A binder for this site on the heavy metal-associated domain protein of Amedibacillus dolichus faces mixed chemistry: helices studded with glutamates and a few basic side chains, beside loops that expose backbone, methionine and cysteine.

Target: MKTILHVKGMMCANCERRVAQALKEAVGVLQVEASAAKGQVCVEYDEASINEKQLQAIIEEVGYEVVE

Starting antibody Fv: VH: EVQLLESGGGLVQPGGSLRLSCAASGFTIELIALSWVRQAPGKGLEWVSSISQLGNKAYYADSVKGRFTISRDNSKNTLYLQMNSLRAEDTAVYYCARLRAPVKEDKYGKAVWGQGTTVTVSS VL: QAVLTQPASLSASPGASASLTCTLRSGINVGDEQIYWYQQKPGSPPQYLLRYLSDSFKQQGSGVPSRFSGSKDASANAGILLISGLQSEDEADYYCMIQHDRLDVFGGGTKLTVL

Predicted structure:
Amino acid sequence: MKTILHVKGMMCANCERRVAQALKEAVGVLQVEASAAKGQVCVEYDEASINEKQLQAIIEEVGYEVVE
Amino acid sequence: EVQLLESGGGLVQPGGSLRLSCAASGFTIELIALSWVRQAPGKGLEWVSSISQLGNKAYYADSVKGRFTISRDNSKNTLYLQMNSLRAEDTAVYYCARLRAPVKEDKYGKAVWGQGTTVTVSS
Amino acid sequence: QAVLTQPASLSASPGASASLTCTLRSGINVGDEQIYWYQQKPGSPPQYLLRYLSDSFKQQGSGVPSRFSGSKDASANAGILLISGLQSEDEADYYCMIQHDRLDVFGGGTKLTVL
């Protein structure tokens, strides 16, 4: 599965790295691309292992806002 | 009412062990990152440990790494801290906490601290 | 080489403003950090006040009065908690916190006295 999450609060490369690292540490996350410029996080994941609600919760836990 | 309640503190000799519990009520701890923060008498707050929302990652302050183990049991809605090889400098009030409030509190809940449980390590 | 440095104490009069600083260690840029603030009154657990990254990305804790606000001083590499219209119940210890390298780190705290 592949999804694009809209994320507020990423302002720099360090912010991108924090979000990407937190997601990559989760079981079932295959690839992550975080873009502060676009306000987006693209995630490729195994939907049998992790779902989009869990991906959103990980981003919120590291201090950024998933927007709808 | 959203609440965290710690228990399991007490007096213990150096080298001893204690297990702290933190019972959550008014919300479920599933998908919530939780932390232990301690405060020695007359001192500031010191982060001790955190566990990720899925429970698959645990993080520790250098001062406790290798001696303390954080865990969670979602079916009991409870967070734990196993403390081994206790030292006098571990004497503190131990708080269980959700440190960060998400923007969408209705969806993800809010920040909350427990009342604390006292651990005294003394000969 | 504390990661976060706060002055030990600060005094201000009722009705005045207090500006509490949280200075980050060299090598950590305050512009990149979400600064979390907590209040602790004697005999009580801490309570979350607010977090601040920028004017466009900040969050006030539920029930926290609007006279509490966050900001940053980039030239000092510091986060700032501003408390305006000080009231006697604002007398407390105040802590800043950041997440640095996946670890949560608290400042040493500032005791605010309202005379």

All structures and binding verdicts here come from computation, not from experiment. Numbering is sequential along each chain. Binder residues are marked VH or VL, and unmarked residues belong to the target.

The first trial, VH Arg100→Trp + VH Tyr108→Gln, is predicted to be unfavorable against the start. The arginine forms a salt bridge with Glu61 that tryptophan cannot replace, and the tyrosine rests against Glu60. The variant cannot be placed reliably, so its contacts are unknown. The start remains the running best.

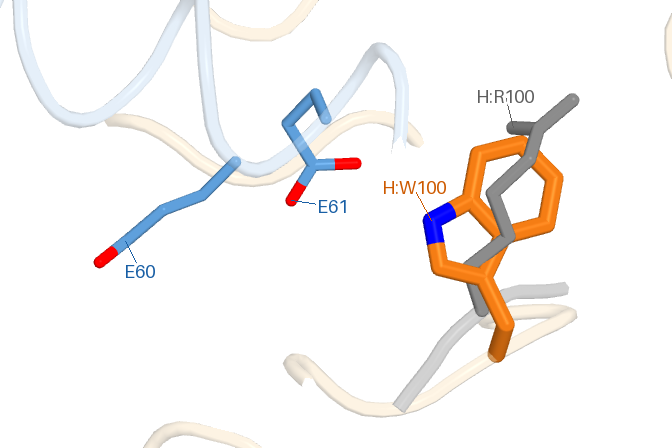
VH Arg100→Trp near Glu60 and Glu61, with the old side chain gray, the new one orange and target residues blue. Dashes in these pictures mark polar contacts in a single prediction; the text goes by what most predictions agree on, which may be fewer bonds.

For the VH Ile32→Leu + VH Val103→Met variant, modelled binding is better, and it becomes the running best. The leucine reaches Glu61, where isoleucine has no stable contact, and methionine, like valine, lies against Glu65. Hydrogen bonds elsewhere also rearrange, and neither change can be credited alone.

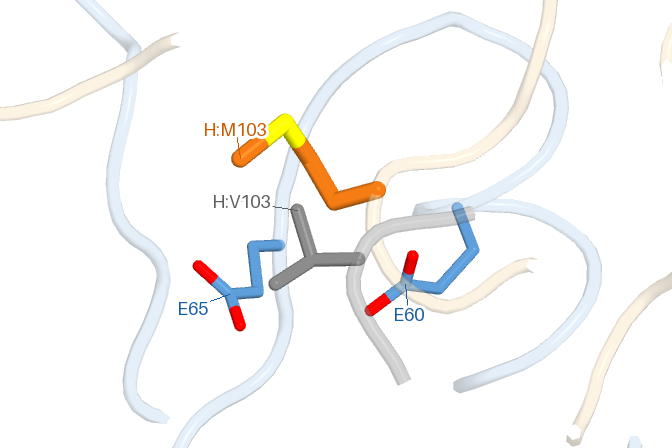
VH Val103→Met beside Glu60 and Glu65.

If VH Leu32→Gln + VH Asn56→Val is introduced, the expected verdict is little change, so the running best stays. Glutamine only grazes Glu61, and valine loses the asparagine's hydrogen bond to the Glu25 backbone. New packing elsewhere, including VH Ala33 against Glu61, may compensate.

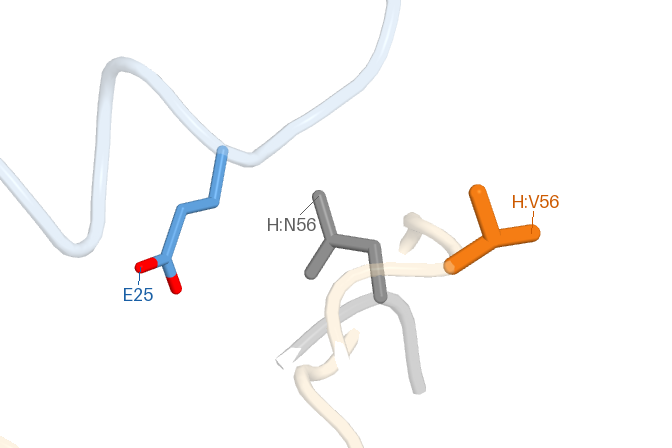
VH Asn56→Val beside Glu25.

VL Phe57→Tyr + VL Gln99→Leu has essentially no predicted effect and is not kept. Tyrosine adds hydrogen bonds to the backbone of Gly63 and Glu65 but loses contact with Tyr64. Leucine trades the glutamine's hydrogen bond and packing at Arg18 for nonpolar contact with Val62.

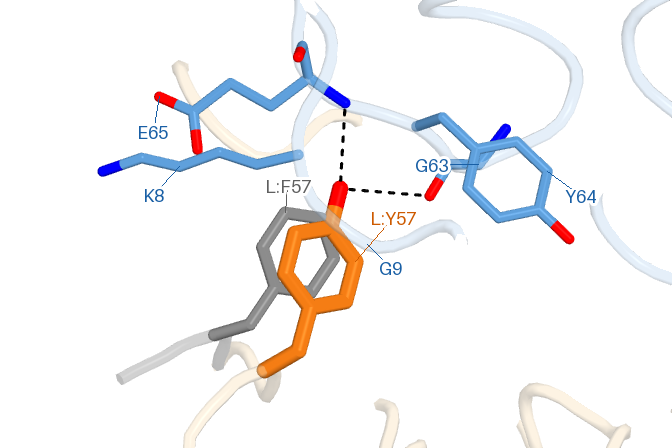
VL Phe57→Tyr among Lys8, Gly9, Gly63, Tyr64 and Glu65.

The VH Ser52→Asn + VH Lys110→Gly variant is computed to bind better and is carried forward. Direct contacts do not explain this: serine brushes Glu25, asparagine brushes Glu25 and Ala26, and VH position 110 has no lasting contact either way. The pose shifts, however, bringing VH Leu31 and VH Gln53 onto Ala57, which suggests an indirect effect.

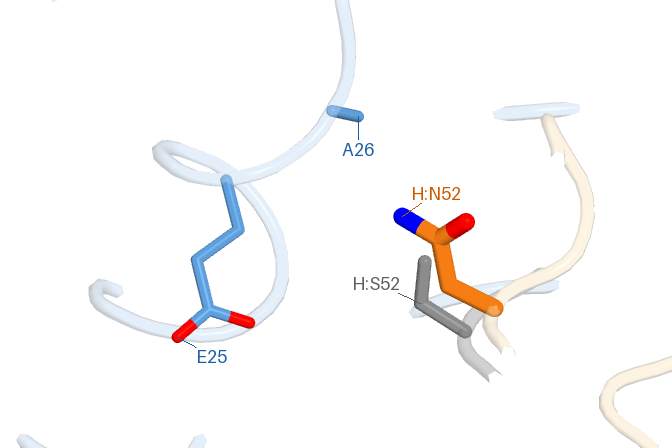
VH Ser52→Asn near Glu25 and Ala26, with the old binder laid onto the new pose.

With VH Gln53→Asn + VL Arg102→Gln, the prediction is impairment, and the pair is dropped. The shorter asparagine loses the hydrogen bond to the Ala57 backbone and most contact with Ile58. On VL, glutamine hydrogen-bonds to Gln21 and Glu25 but lacks the charge for arginine's salt bridge to Glu25. Either loss could matter.

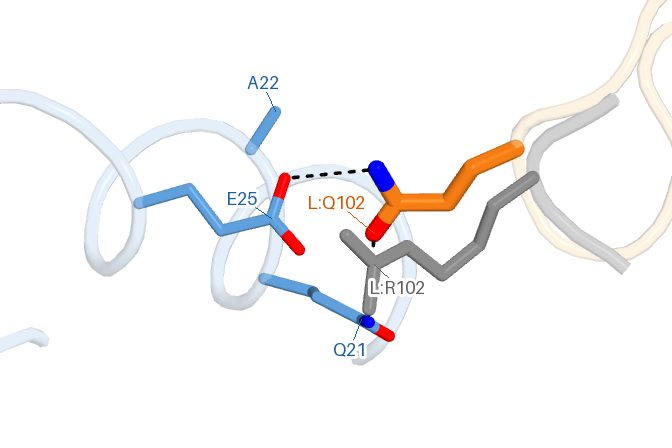
VL Arg102→Gln beside Gln21, Ala22 and Glu25.

VH Ala33→Ser + VL Gln34→His is modelled as unfavorable and is set aside. Serine replaces packing against Glu61 with a hydrogen bond, while histidine keeps the bond to the Gly63 backbone and adds contact with Tyr64. However, VH Arg100 loses its salt bridge to Glu61 and VH Gln53 its bond to Ala57, perhaps outweighing those gains.

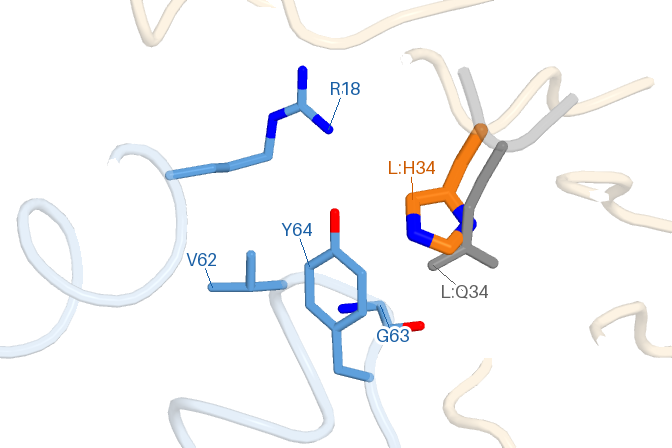
VL Gln34→His near Arg18, Val62, Gly63 and Tyr64.

For VH Tyr108→Arg + VL Arg102→Ser, predicted binding is far worse, and the running best stands. Serine gives up both the Gln21 packing and the Glu25 salt bridge. Neither residue at VH position 108 holds a consistent contact here, though the added charge could still contribute.

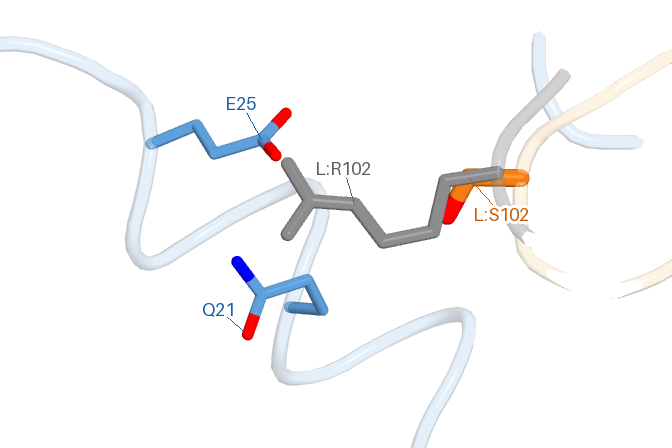
VL Arg102→Ser beside Gln21 and Glu25.

If VH Gln53→Tyr + VH Tyr59→Val is introduced, severe impairment is expected, so neither change is kept. The new tyrosine still meets Ile58 but lacks the glutamine's bond to the Ala57 backbone. Valine has no hydroxyl to offer Glu25. Losing hydrogen bonds to two helices at once plausibly explains the drop.

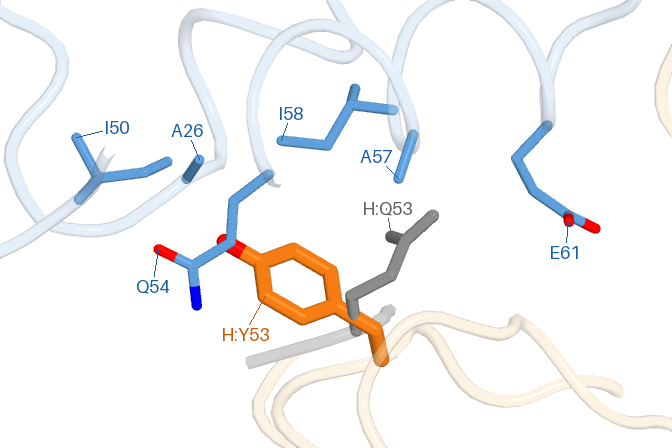
VH Gln53→Tyr near Gln54, Ala57, Ile58 and Glu61.

VH Leu32→Ile + VL Gln99→Leu is computed to be favorable and gives the new running best. Neither residue at VH position 32 engages the target steadily in this pose. On VL, glutamine only skims Arg18 and Val62, whereas leucine packs against both and hydrogen-bonds to Arg18 through its own backbone. That fit is the likelier cause, although the same leucine brings no net gain in its earlier pairing.

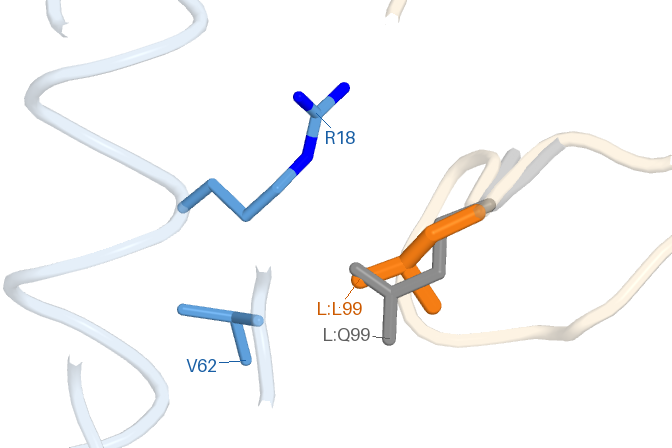
VL Gln99→Leu beside Arg18 and Val62.

The VH Met103→Val + VL Leu99→Gln variant is predicted to bind far worse, so methionine and leucine stay. Valine still touches Glu65, but glutamine lets go of most contact with Arg18 and Val62. This again points toward the leucine, without separating it from the methionine.

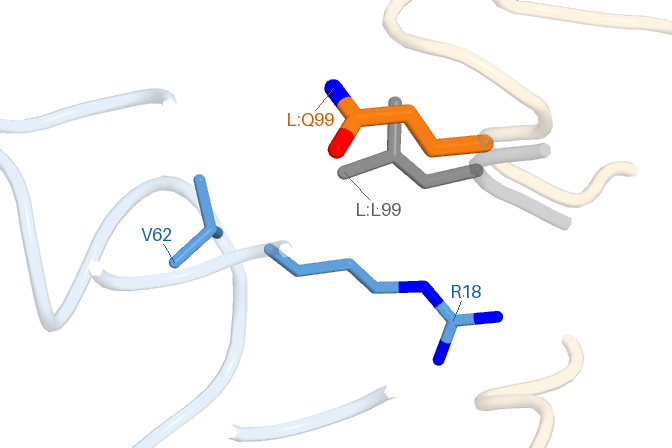
VL Leu99→Gln beside Arg18 and Val62.

With VL Ser54→Pro + VL Arg102→Gly, the computed verdict is about no change, and the running best holds. Glycine loses Gln21 and Glu25, while proline gains a contact with Met11 that serine lacks. VH Arg98 also takes over the Glu61 salt bridge from VH Arg100. The loss of the VL arginine can apparently be offset.

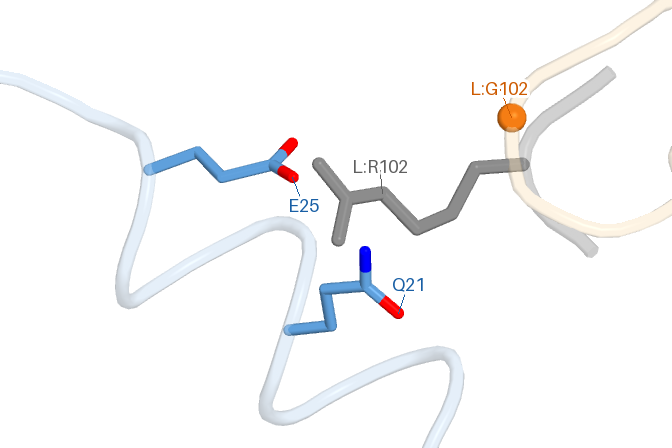
VL Arg102→Gly beside Gln21 and Glu25.

VH Asn56→Thr + VL Arg102→Ser is expected to be unfavorable and is not adopted. Threonine exchanges a hydrogen bond to the Glu25 backbone for contact with Val27. Serine loses the salt bridge and scarcely reaches Gln21. Both changes loosen the hold on Glu25, a possible reason for the decline.

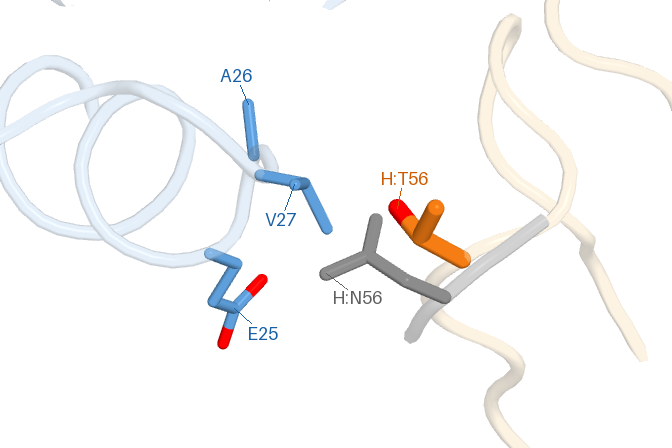
VH Asn56→Thr near Glu25, Ala26 and Val27.

For VH Leu54→Ser + VL Glu33→Lys, modelled binding is far worse, and the variant is discarded. In the running best, the leucine covers Ala26 and Val27, and the glutamate pairs with Arg18. Serine offers less nonpolar surface and lysine may repel Arg18, but no dependable pose is available to support either inference.

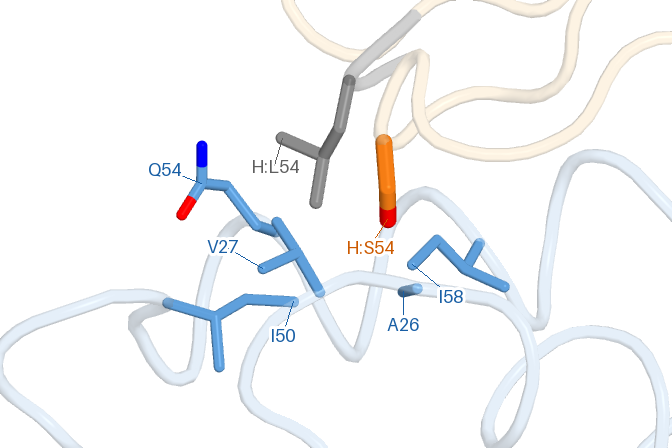
VH Leu54→Ser near Ala26, Val27 and Ile58, with the variant laid onto the earlier design's pose.

If VH Pro102→Asn + VL Phe57→Tyr is introduced, predicted binding hardly changes, and the pair is left out. Asparagine sits against Glu60 as proline does. Tyrosine again swaps Tyr64 packing for bonds to the Gly63 and Glu65 backbone, perhaps an even trade once its hydroxyl sheds water.

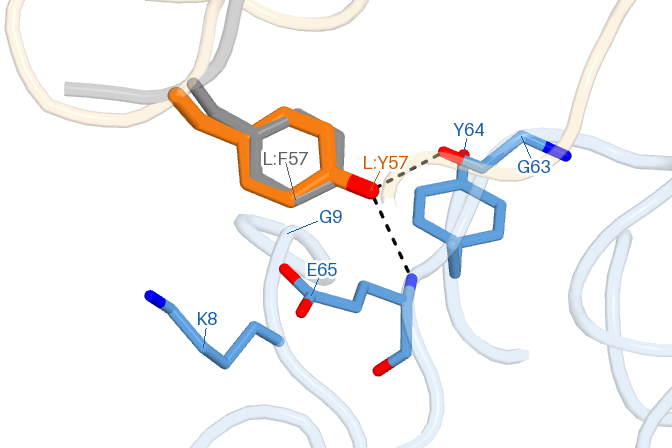
VL Phe57→Tyr among Lys8, Gly9, Gly63, Tyr64 and Glu65.

The best design overall comes from the tenth trial and differs from the start by VH Ser52→Asn + VH Val103→Met + VH Lys110→Gly + VL Gln99→Leu. It is predicted to bind far better than the start, with a confidently modelled interface.

Final design: VH: EVQLLESGGGLVQPGGSLRLSCAASGFTIELIALSWVRQAPGKGLEWVSSINQLGNKAYYADSVKGRFTISRDNSKNTLYLQMNSLRAEDTAVYYCARLRAPMKEDKYGGAVWGQGTTVTVSS VL: QAVLTQPASLSASPGASASLTCTLRSGINVGDEQIYWYQQKPGSPPQYLLRYLSDSFKQQGSGVPSRFSGSKDASANAGILLISGLQSEDEADYYCMILHDRLDVFGGGTKLTVL

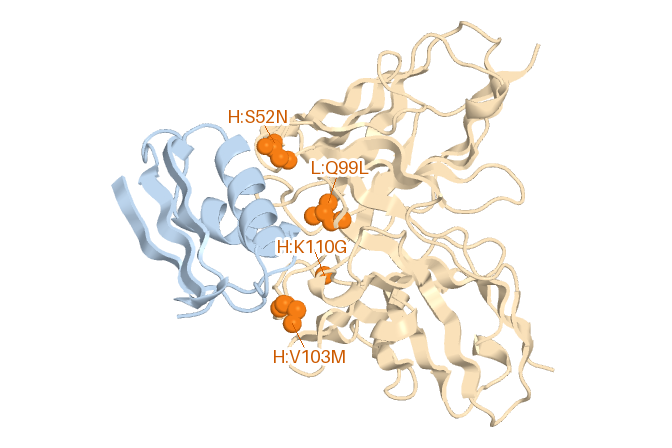
The final complex, with the target pale blue, the binder pale orange and side chains that differ from the start as orange spheres.

The predictions favor a binder that answers the helices with opposite charges: VH Arg100 at Glu61, VL Glu33 at Arg18 and VL Arg102 at Glu25, though one variant loses the last without net cost. They also favor hydrogen-bond donors with enough reach, namely VH Gln53 for the Ala57 backbone and VH Asn56 and VH Tyr59 for Glu25. Nonpolar side chains complete the fit: VL Leu99 on Arg18 and Val62, VH Leu54 on Ala26 and Val27, VH Met103 along Glu65, and an aromatic ring at VL position 57 over the loops.

Because every trial pairs two changes, these preferences are inferences. The models argue against placing a positive charge opposite Arg18, stripping several contacts from Glu25, shrinking VH Leu54, or adding a hydrogen bond at the expense of the Glu61 salt bridge.